The target is a bacterial acyl carrier protein: MTFKYIIYIVEGNFINNEHRVMDKLITKYNLIFEEIFKIKVTDENKSRLVYKKYSQWDSLAQMTLIQSIEETFRIMIPFDEMMCIDSYEHGLDYLTDKLK

The starting nanobody, numbered sequentially rather than by an antibody scheme: QVQLQESGGGLVQAGGSLRLSCAASGSGFRILVMGWYRQAPGKEREQVAGIFNNGSTNYADSVKGRFTISRDNDTVYLQMNSLKPEDTAVYYCAAAITFDSNPGTFTTYWGQGTQVTVSS

Here is the predicted structure of the unmutated complex.
Amino acid sequence: MTFKYIIYIVEGNFINNEHRVMDKLITKYNLIFEEIFKIKVTDENKSRLVYKKYSQWDSLAQMTLIQSIEETFRIMIPFDEMMCIDSYEHGLDYLTDKLK
Amino acid sequence: QVQLQESGGGLVQAGGSLRLSCAASGSGFRILVMGWYRQAPGKEREQVAGIFNNGSTNYADSVKGRFTISRDNDTVYLQMNSLKPEDTAVYYCAAAITFDSNPGTFTTYWGQGTQVTVSS
């Protein structure tokens, strides 16, 4: 096994590990939405998951969503940051940033 | 408009206990979550505990097992047991509040703070 081949294997394992971590995060994140809204998250419906525009996503659902995110990912979301999670995409961005 | 008023701070020896209270007053509002933050000298304000309107609670790791948050209507309490000098801080009540006139959003309100000093 050449030195180049060993480096390639290590890089491949590193990239695969990041994909597994991100896939696990997205899976858990999607499950929260699916449980609260009783839907399956898909690439087609993600853009419609927006606070106060998606009919089931009112202020009470927002608090349930926040509480579920805090429990699932073992974080505390400051009260004044809870509105940063105002869509599926913004919430994922917030969560990704918070966990780093 | 809503006002938050804390009470129950003071000086206590290490190992002792204090109970903080915070009452929200005003009209036409609903509290979605209430909680406590603290700020020690030279440090950033940190959330200590929160209680959601469905009764679910959260705690900072540094206070788990020692502090208990509870709520009765528009008043939140923080029972602080086994106090340590590192718990010395100004404690702020905070609440995420929605108004009947605008139920689609919420705003965070803060109390003026109450000093807790834990002597060794």
């Amino acid at each position: 096994m050449t030195f180049k081949y060993i480096i390639y294997i290590v890089e491949g394992n590193f990239i695969n590990n990041e994909h597994r971590v991100m896939d696990k995060l997205i899976t858990k994140y999607n499950l929260i939405f699916e449980e609260i809204f009783k839907i399956k998250v898909t690439d087609e419906n993600k853009s419609r998951l927006v606070y106060k525009k998606y009919s089931q996503w009112d202020s009470l659902a927002q608090m349930t969503l926040i509480q579920s995110i805090e429990e699932t990912f073992r974080i505390m979301i400051p009260f004044d940051e809870m509105m940063c999670i105002d869509s599926y995409e913004h919430g994922l961005d917030y969560l990704t940033d918070k966990l780093k | 408009q809503v006002q938050l008023q804390e009470s129950g701070g003071g000086l206590v020896q290490a190992g002792g206990s204090l109970r903080l209270s915070c009452a929200a007053s005003g009209s036409g509002f609903r509290i979605l979550v209430m909680g406590w933050y603290r700020q020690a000298p030279g440090k950033e304000r940190e959330q200590v505990a929160g209680i959601f309107n469905n009764g679910s609670t959260n705690y900072a790791d540094s206070v788990k097992g020692r502090f208990t948050i509870s709520r009765d209507n528009d008043t939140v309490y923080l029972q602080m047991n086994s106090l340590k000098p590192e718990d010395t801080a100004v404690y702020y009540c905070a609440a995420a509040i929605t108004f009947d006139s605008n139920p689609g959003t919420f705003t965070t309100y803060w109390g003026q703070g109450t000093q807790v000093t834990v002597s060794s």

All structures and binding outcomes described here were computed, and none was measured.

The first design, with valine in place of Leu32 and tyrosine in place of Phe106, was predicted to bind much more weakly than its parent, the starting nanobody. In the parent, Leu32 in CDR1 lay against the target's Met63, and Phe106 in CDR3 against its Met63, Met82 and Met83. The mutant could not be placed reliably, leaving the cause unclear.

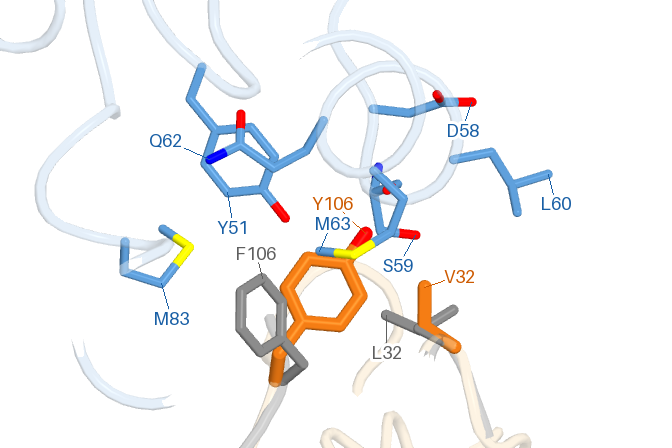
Valine in place of Leu32 and tyrosine in place of Phe106, overlaid on the parent's pose, with old side chains gray, new ones orange and target residues, including Met63 and Met83, blue. Throughout, dashed lines are the polar contacts of just the one model drawn; the text counts only contacts that most of the models share.

Leucine in place of Asp100, valine in place of Thr105 and isoleucine in place of Thr108, all in CDR3, were expected to hurt. Asp100 had made no lasting contact, Thr105 had grazed target Tyr51, and Thr108 had rested on target Phe79. Without a trustworthy model of the new complex, contacts could not explain the loss.

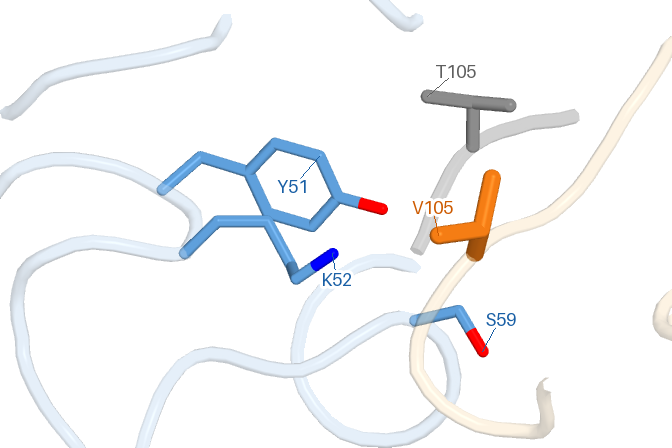
Valine in place of Thr105, near target Tyr51, Lys52 and Ser59.

Threonine in place of Leu32, valine in place of Phe52 and histidine in place of Thr108 were predicted to impair binding severely. Phe52 in CDR2 had covered the target's Met63, Ile66, Gln67 and Met82. Shrinking it while making position 32 more polar may have removed hydrophobic packing, although the mutant's placement was uncertain.

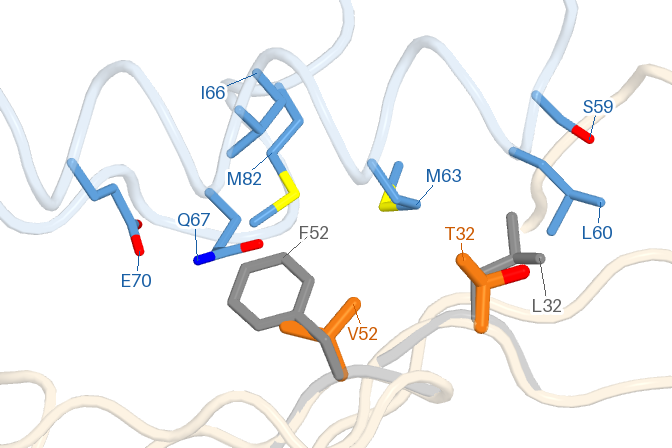
Valine in place of Phe52 and threonine in place of Leu32, overlaid on the parent's pose by target Met63 and Ile66.

With tyrosine in place of Phe52 and leucine in place of Gly104, the nanobody was predicted to bind much more tightly. Tyr52 gave up the target's Met63, Ile66 and Met82 but stayed on Gln67 and hydrogen-bonded to Glu70, a natural partner for a hydroxyl. In CDR3, Leu104 kept the backbone hydrogen bond to target Tyr51 and added packing against Asp58, while the binder's Thr98 and Pro103 gained hydrogen bonds to target Ser59. Either mutation could have been responsible, and both passed into the new parent.

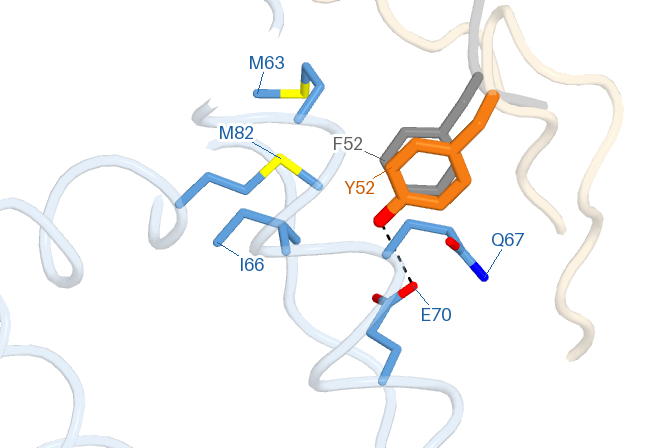
Tyrosine in place of Phe52, beside target Gln67 and Glu70.

Aspartate in place of Asn58 and arginine in place of Thr98 were expected to hurt badly. Asn58 in CDR2 had hydrogen-bonded to target Glu70, and Thr98 to target Ser59. The nanobody now sat differently, its Asp58 meeting the target's Tyr51, Lys52 and Ser59 and its Arg98 forming a salt bridge with Glu70. Putting an acid beside that glutamate plausibly disfavored the original arrangement.

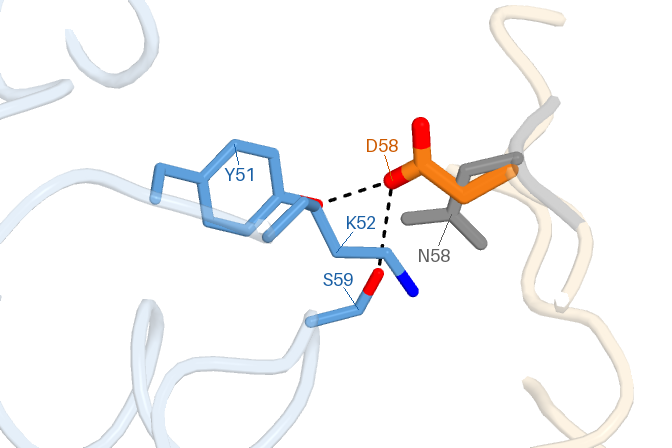
Aspartate in place of Asn58, near target Tyr51, Lys52 and Ser59, with the parent overlaid on the new pose.

A design with serine in place of Tyr52 and methionine in place of Thr98 was predicted to bind far more weakly. No dependable structure emerged, but serine is probably too short to reproduce tyrosine's contacts with target Gln67 and Glu70, and methionine has no hydroxyl to offer target Ser59.

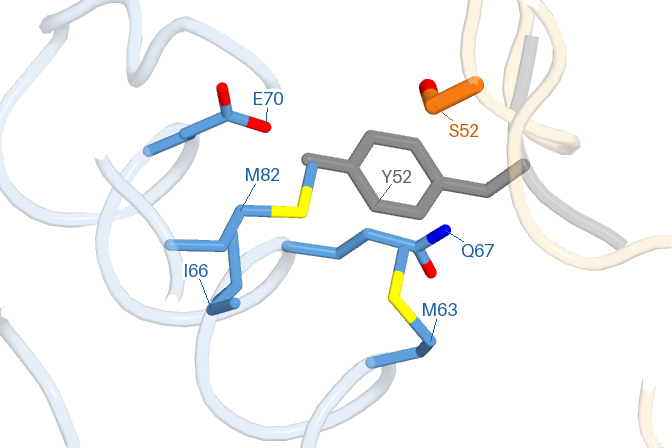
Serine in place of Tyr52, with target Ile66, Gln67 and Glu70.

Leucine in place of Met34 and tryptophan in place of Asn53 left predicted binding about the same. Position 34 in CDR1 still only brushed target Phe79. Trp53 in CDR2 settled against target Leu60, which asparagine had scarcely reached, but the extra contact brought no evident benefit, and neither mutation was kept.

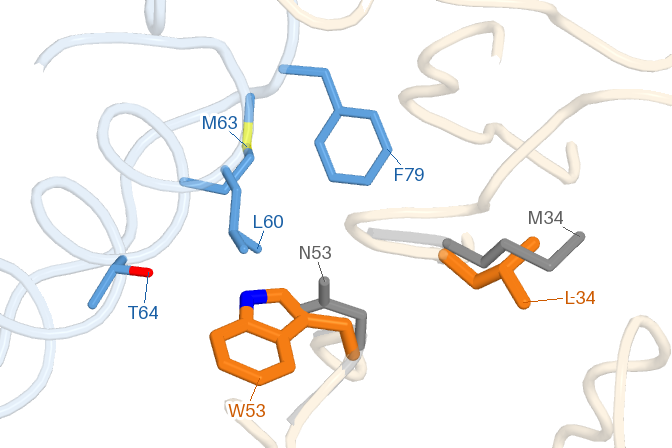
Tryptophan in place of Asn53 and leucine in place of Met34, with target Leu60 and Phe79.

Proline in place of Leu32 and phenylalanine in place of Tyr59 were predicted to impair binding. Pro32 kept the target's Met63 and exchanged its Ser59 for Leu60, while binder position 59 in CDR2 remained at the fringe of target Met76. These small shifts explained little, though proline may have constrained CDR1 unfavorably.

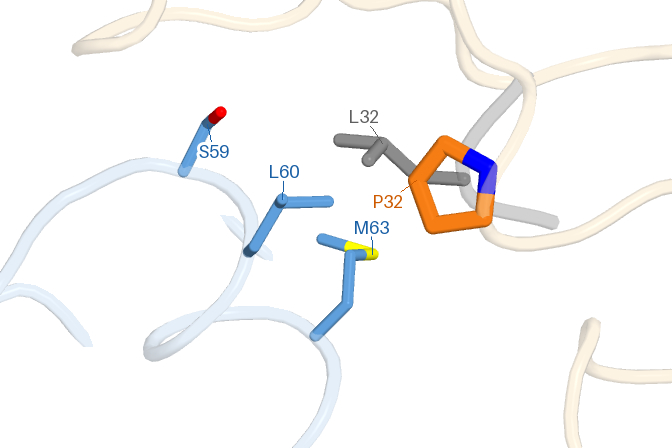
Proline in place of Leu32, facing target Ser59, Leu60 and Met63.

Arginine in place of Val33, together with tyrosine in place of Phe106, was predicted to improve binding. Val33 in CDR1 had touched only target Phe79. Arginine also lay along the target's Met63 and Met82, formed a salt bridge with Glu70 and hydrogen-bonded to the Ile77 backbone, its long stem and charged tip suiting this mixed surface. Tyr106 kept phenylalanine's contacts and added target Tyr51, Gln62 and Met82. The two contributions could not be separated, and this design became the parent.

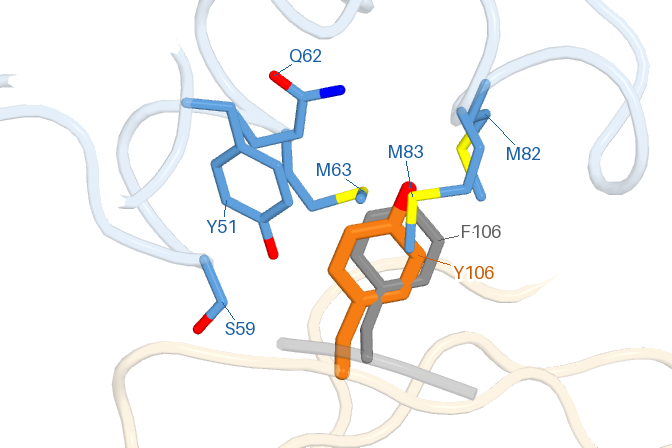
Tyrosine in place of Phe106, among target Tyr51, Gln62, Met63 and Met82.

The next design, with phenylalanine in place of Tyr52 and isoleucine in place of Thr108, was predicted to bind more weakly. Phe52 still met the target's Gln67 and Glu70 but lost the hydrogen bond to Glu70 and the contact with Met63. Since Ile108 sat on target Phe79 as threonine had, the missing tyrosine hydroxyl seemed the likelier cause.

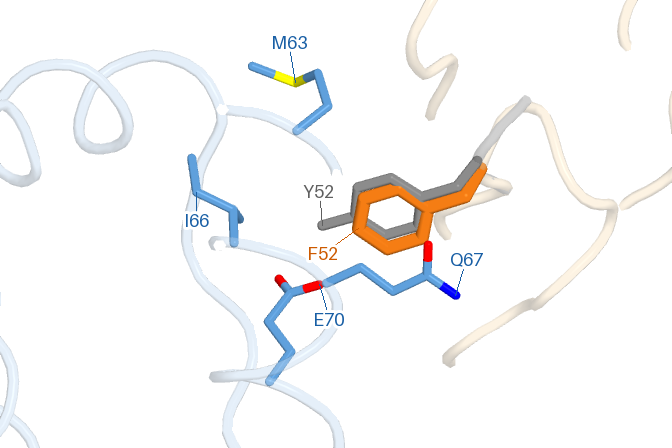
Phenylalanine in place of Tyr52, near target Met63, Gln67 and Glu70.

Alanine in place of Leu32 and glycine in place of Ala94 were expected to hurt considerably. Leu32 had spanned the target's Ser59, Leu60 and Met63, whereas alanine reached only Met63, and Gly94 in CDR3 all but lost target Phe79. The binder's Arg33 and Tyr52 also came away from Met63, suggesting that the trimming loosened the hydrophobic center despite new contacts elsewhere.

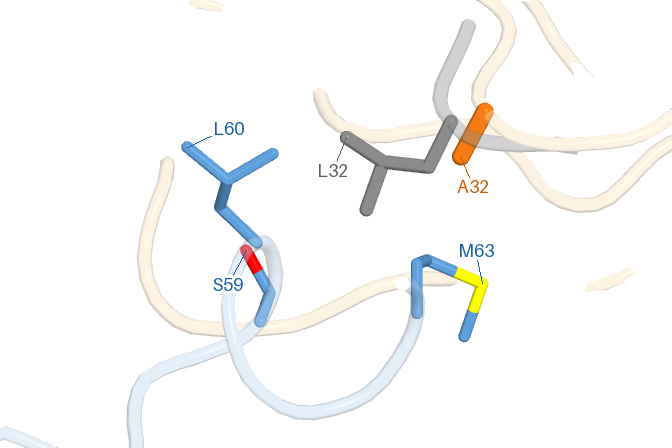
Alanine in place of Leu32, opposite target Ser59, Leu60 and Met63.

Arginine in place of Tyr59, proline in place of Ala94 and isoleucine in place of Thr108 were expected to help. Arg59 stayed marginal to target Met76, Pro94 kept target Phe79, and Ile108 now reached both Phe79 and Met82, although Tyr106 lost target Gln62. A snugger nonpolar fit around Phe79 may have contributed, but Ile108 had also appeared in designs that fared worse and could not take the credit alone. All three mutations were carried forward.

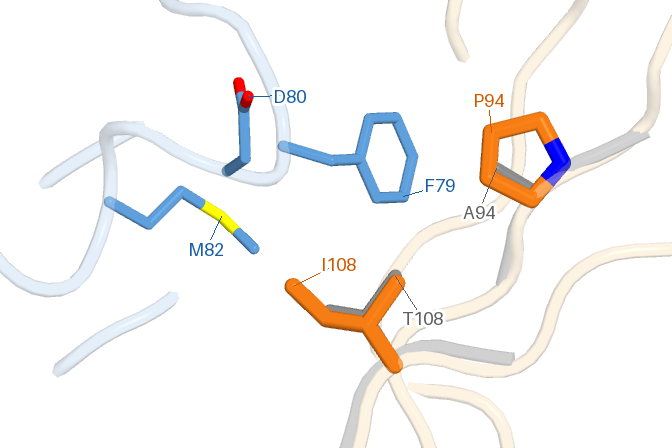
Isoleucine in place of Thr108 and proline in place of Ala94, around target Phe79 and Met82.

With lysine in place of Tyr52 and serine in place of Thr98, the nanobody was predicted to bind much more weakly. Ser98 preserved the hydrogen bond to target Ser59. Lys52 made a salt bridge with the target's Glu70 but left Met63 and Ile66, and the binder's Arg33 lost its bond to target Ile77. A charge pair apparently could not substitute for the ring's packing.

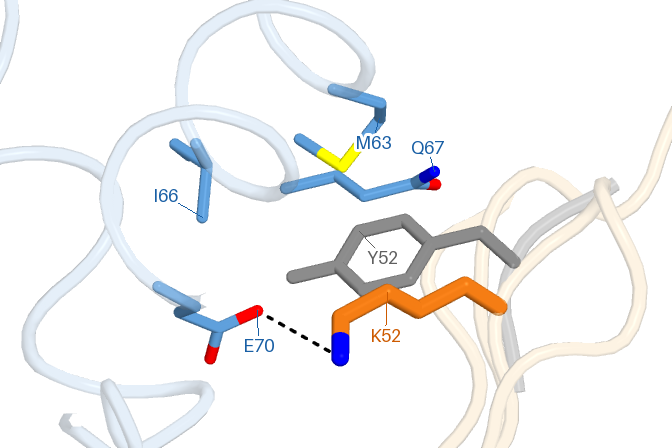
Lysine in place of Tyr52, with target Met63, Ile66 and Glu70.

Arginine in place of Gly35, alanine in place of Ser56 and leucine in place of Tyr106 were predicted to impair binding greatly. Arg35 in CDR1 engaged the target's Glu70 and Ile77 backbone while Arg33 lost its own bond to Ile77, as though the arginines competed. Ala56 in CDR2 let go of target Gln67, and Leu106 missed target Tyr51 and Met82, so any of the three could have contributed.

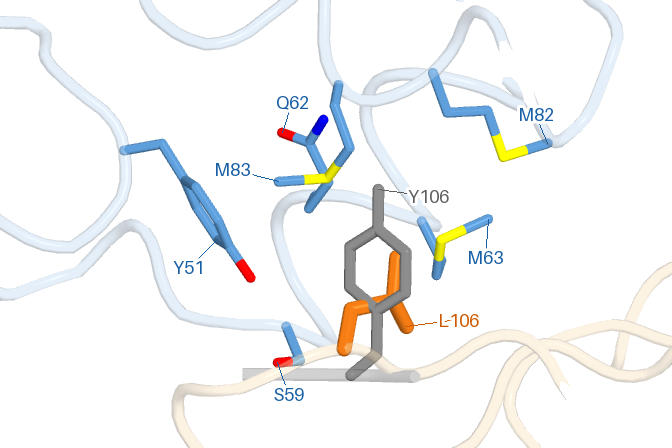
Leucine in place of Tyr106, among target Tyr51, Ser59, Met63 and Met82.

Alanine in place of Arg33, phenylalanine in place of Tyr52 and tyrosine in place of Arg59 were expected to hurt. Ala33 retained only target Phe79, Phe52 packed without a hydrogen bond, and position 59 stayed peripheral. Losing the polar bonds from positions 33 and 52 to target Glu70 probably outweighed new framework contacts with target Phe79 and Asp80.

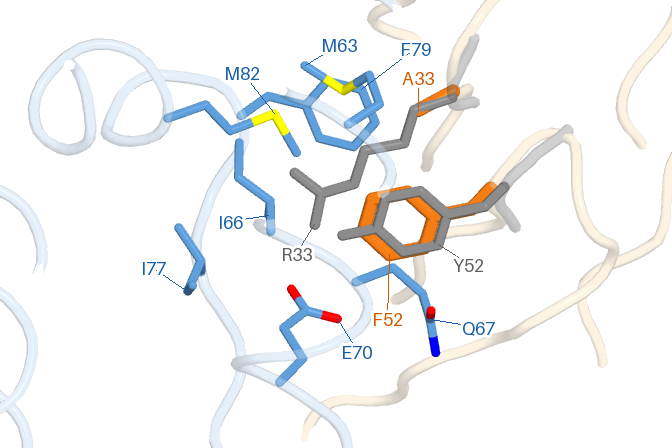
Phenylalanine in place of Tyr52 and alanine in place of Arg33, near target Glu70, Ile77 and Phe79.

A design carrying aspartate in place of Ser56 and leucine in place of Pro94 was predicted to bind more weakly. Asp56 hydrogen-bonded to the target's Gln67 but brought its negative charge close to Glu71. Leu94 still lay on target Phe79, while Tyr52 lost target Ile66. Repulsion was a plausible cause, though leucine's bulk could also have mattered.

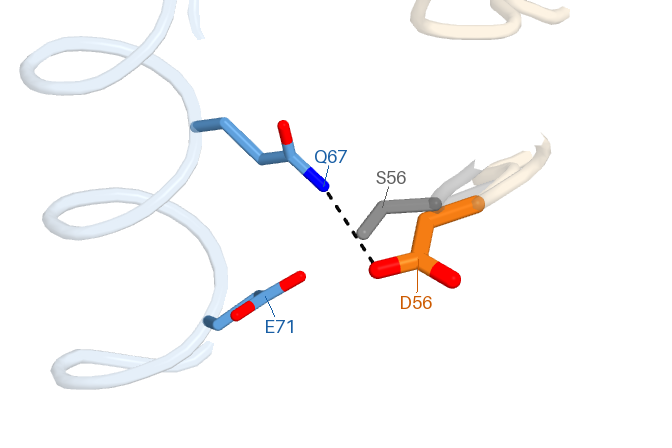
Aspartate in place of Ser56, beside target Gln67 and Glu71.

Isoleucine in place of Arg59 and glutamine in place of Leu104 made no appreciable difference to predicted binding. Ile59 hardly reached target Met76. Gln104 lost the target's Lys52 but kept the packing on Asp58 and the backbone hydrogen bonds to Tyr51 and Ser59, suggesting that the main chain mattered most here. The parent was retained.

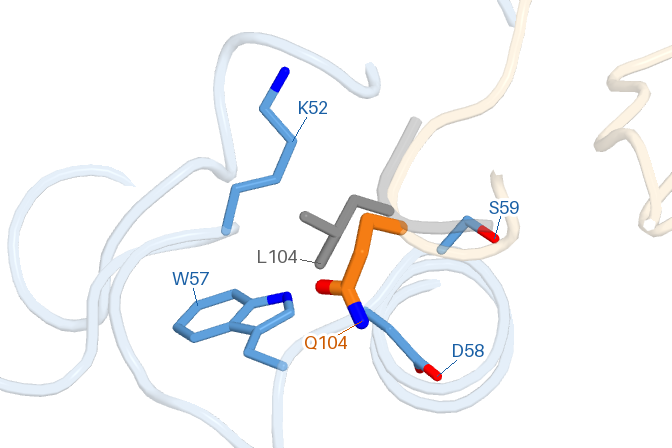
Glutamine in place of Leu104, by target Lys52, Asp58 and Ser59.

The best design overall carried Arg33, Tyr52, Arg59, Pro94, Leu104, Tyr106 and Ile108, and was predicted to bind much more tightly than the starting nanobody, with a confidently modelled interface: QVQLQESGGGLVQAGGSLRLSCAASGSGFRILRMGWYRQAPGKEREQVAGIYNNGSTNRADSVKGRFTISRDNDTVYLQMNSLKPEDTAVYYCPAAITFDSNPLTYTIYWGQGTQVTVSS

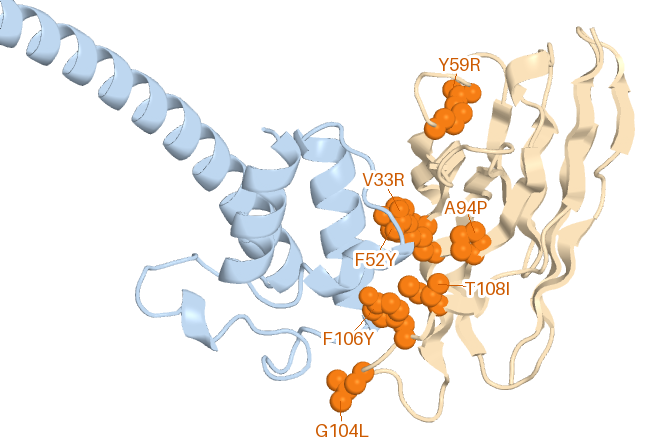
The whole final complex, with the target pale blue, the binder pale orange and side chains that differ from the start as orange spheres.

For this target, the predictions favored covering the hydrophobic surface of Met63, Phe79 and Met82 while satisfying nearby Glu70. On the binder, that meant leucine at 32, an aromatic ring at 106 and nonpolar residues such as proline at 94 and isoleucine at 108, with framework Tyr37 also holding target Phe79. Arg33 and Tyr52 each combined packing with a polar bond to the glutamate, supported by Asn58. Thr98 and the backbone at 103 and 104 tied CDR3 to the target's Ser59 and Tyr51, while binder positions 34, 53, 59 and 104 tolerated some side-chain variation.

The predictions disfavored shrinking binder residues 32 and 33, removing the ring or hydroxyl at 52, crowding in another arginine at 35, and placing acids at 56 or 58, near the target's Glu70 and Glu71. Because the mutations always came in groups, each of these preferences remained an inference.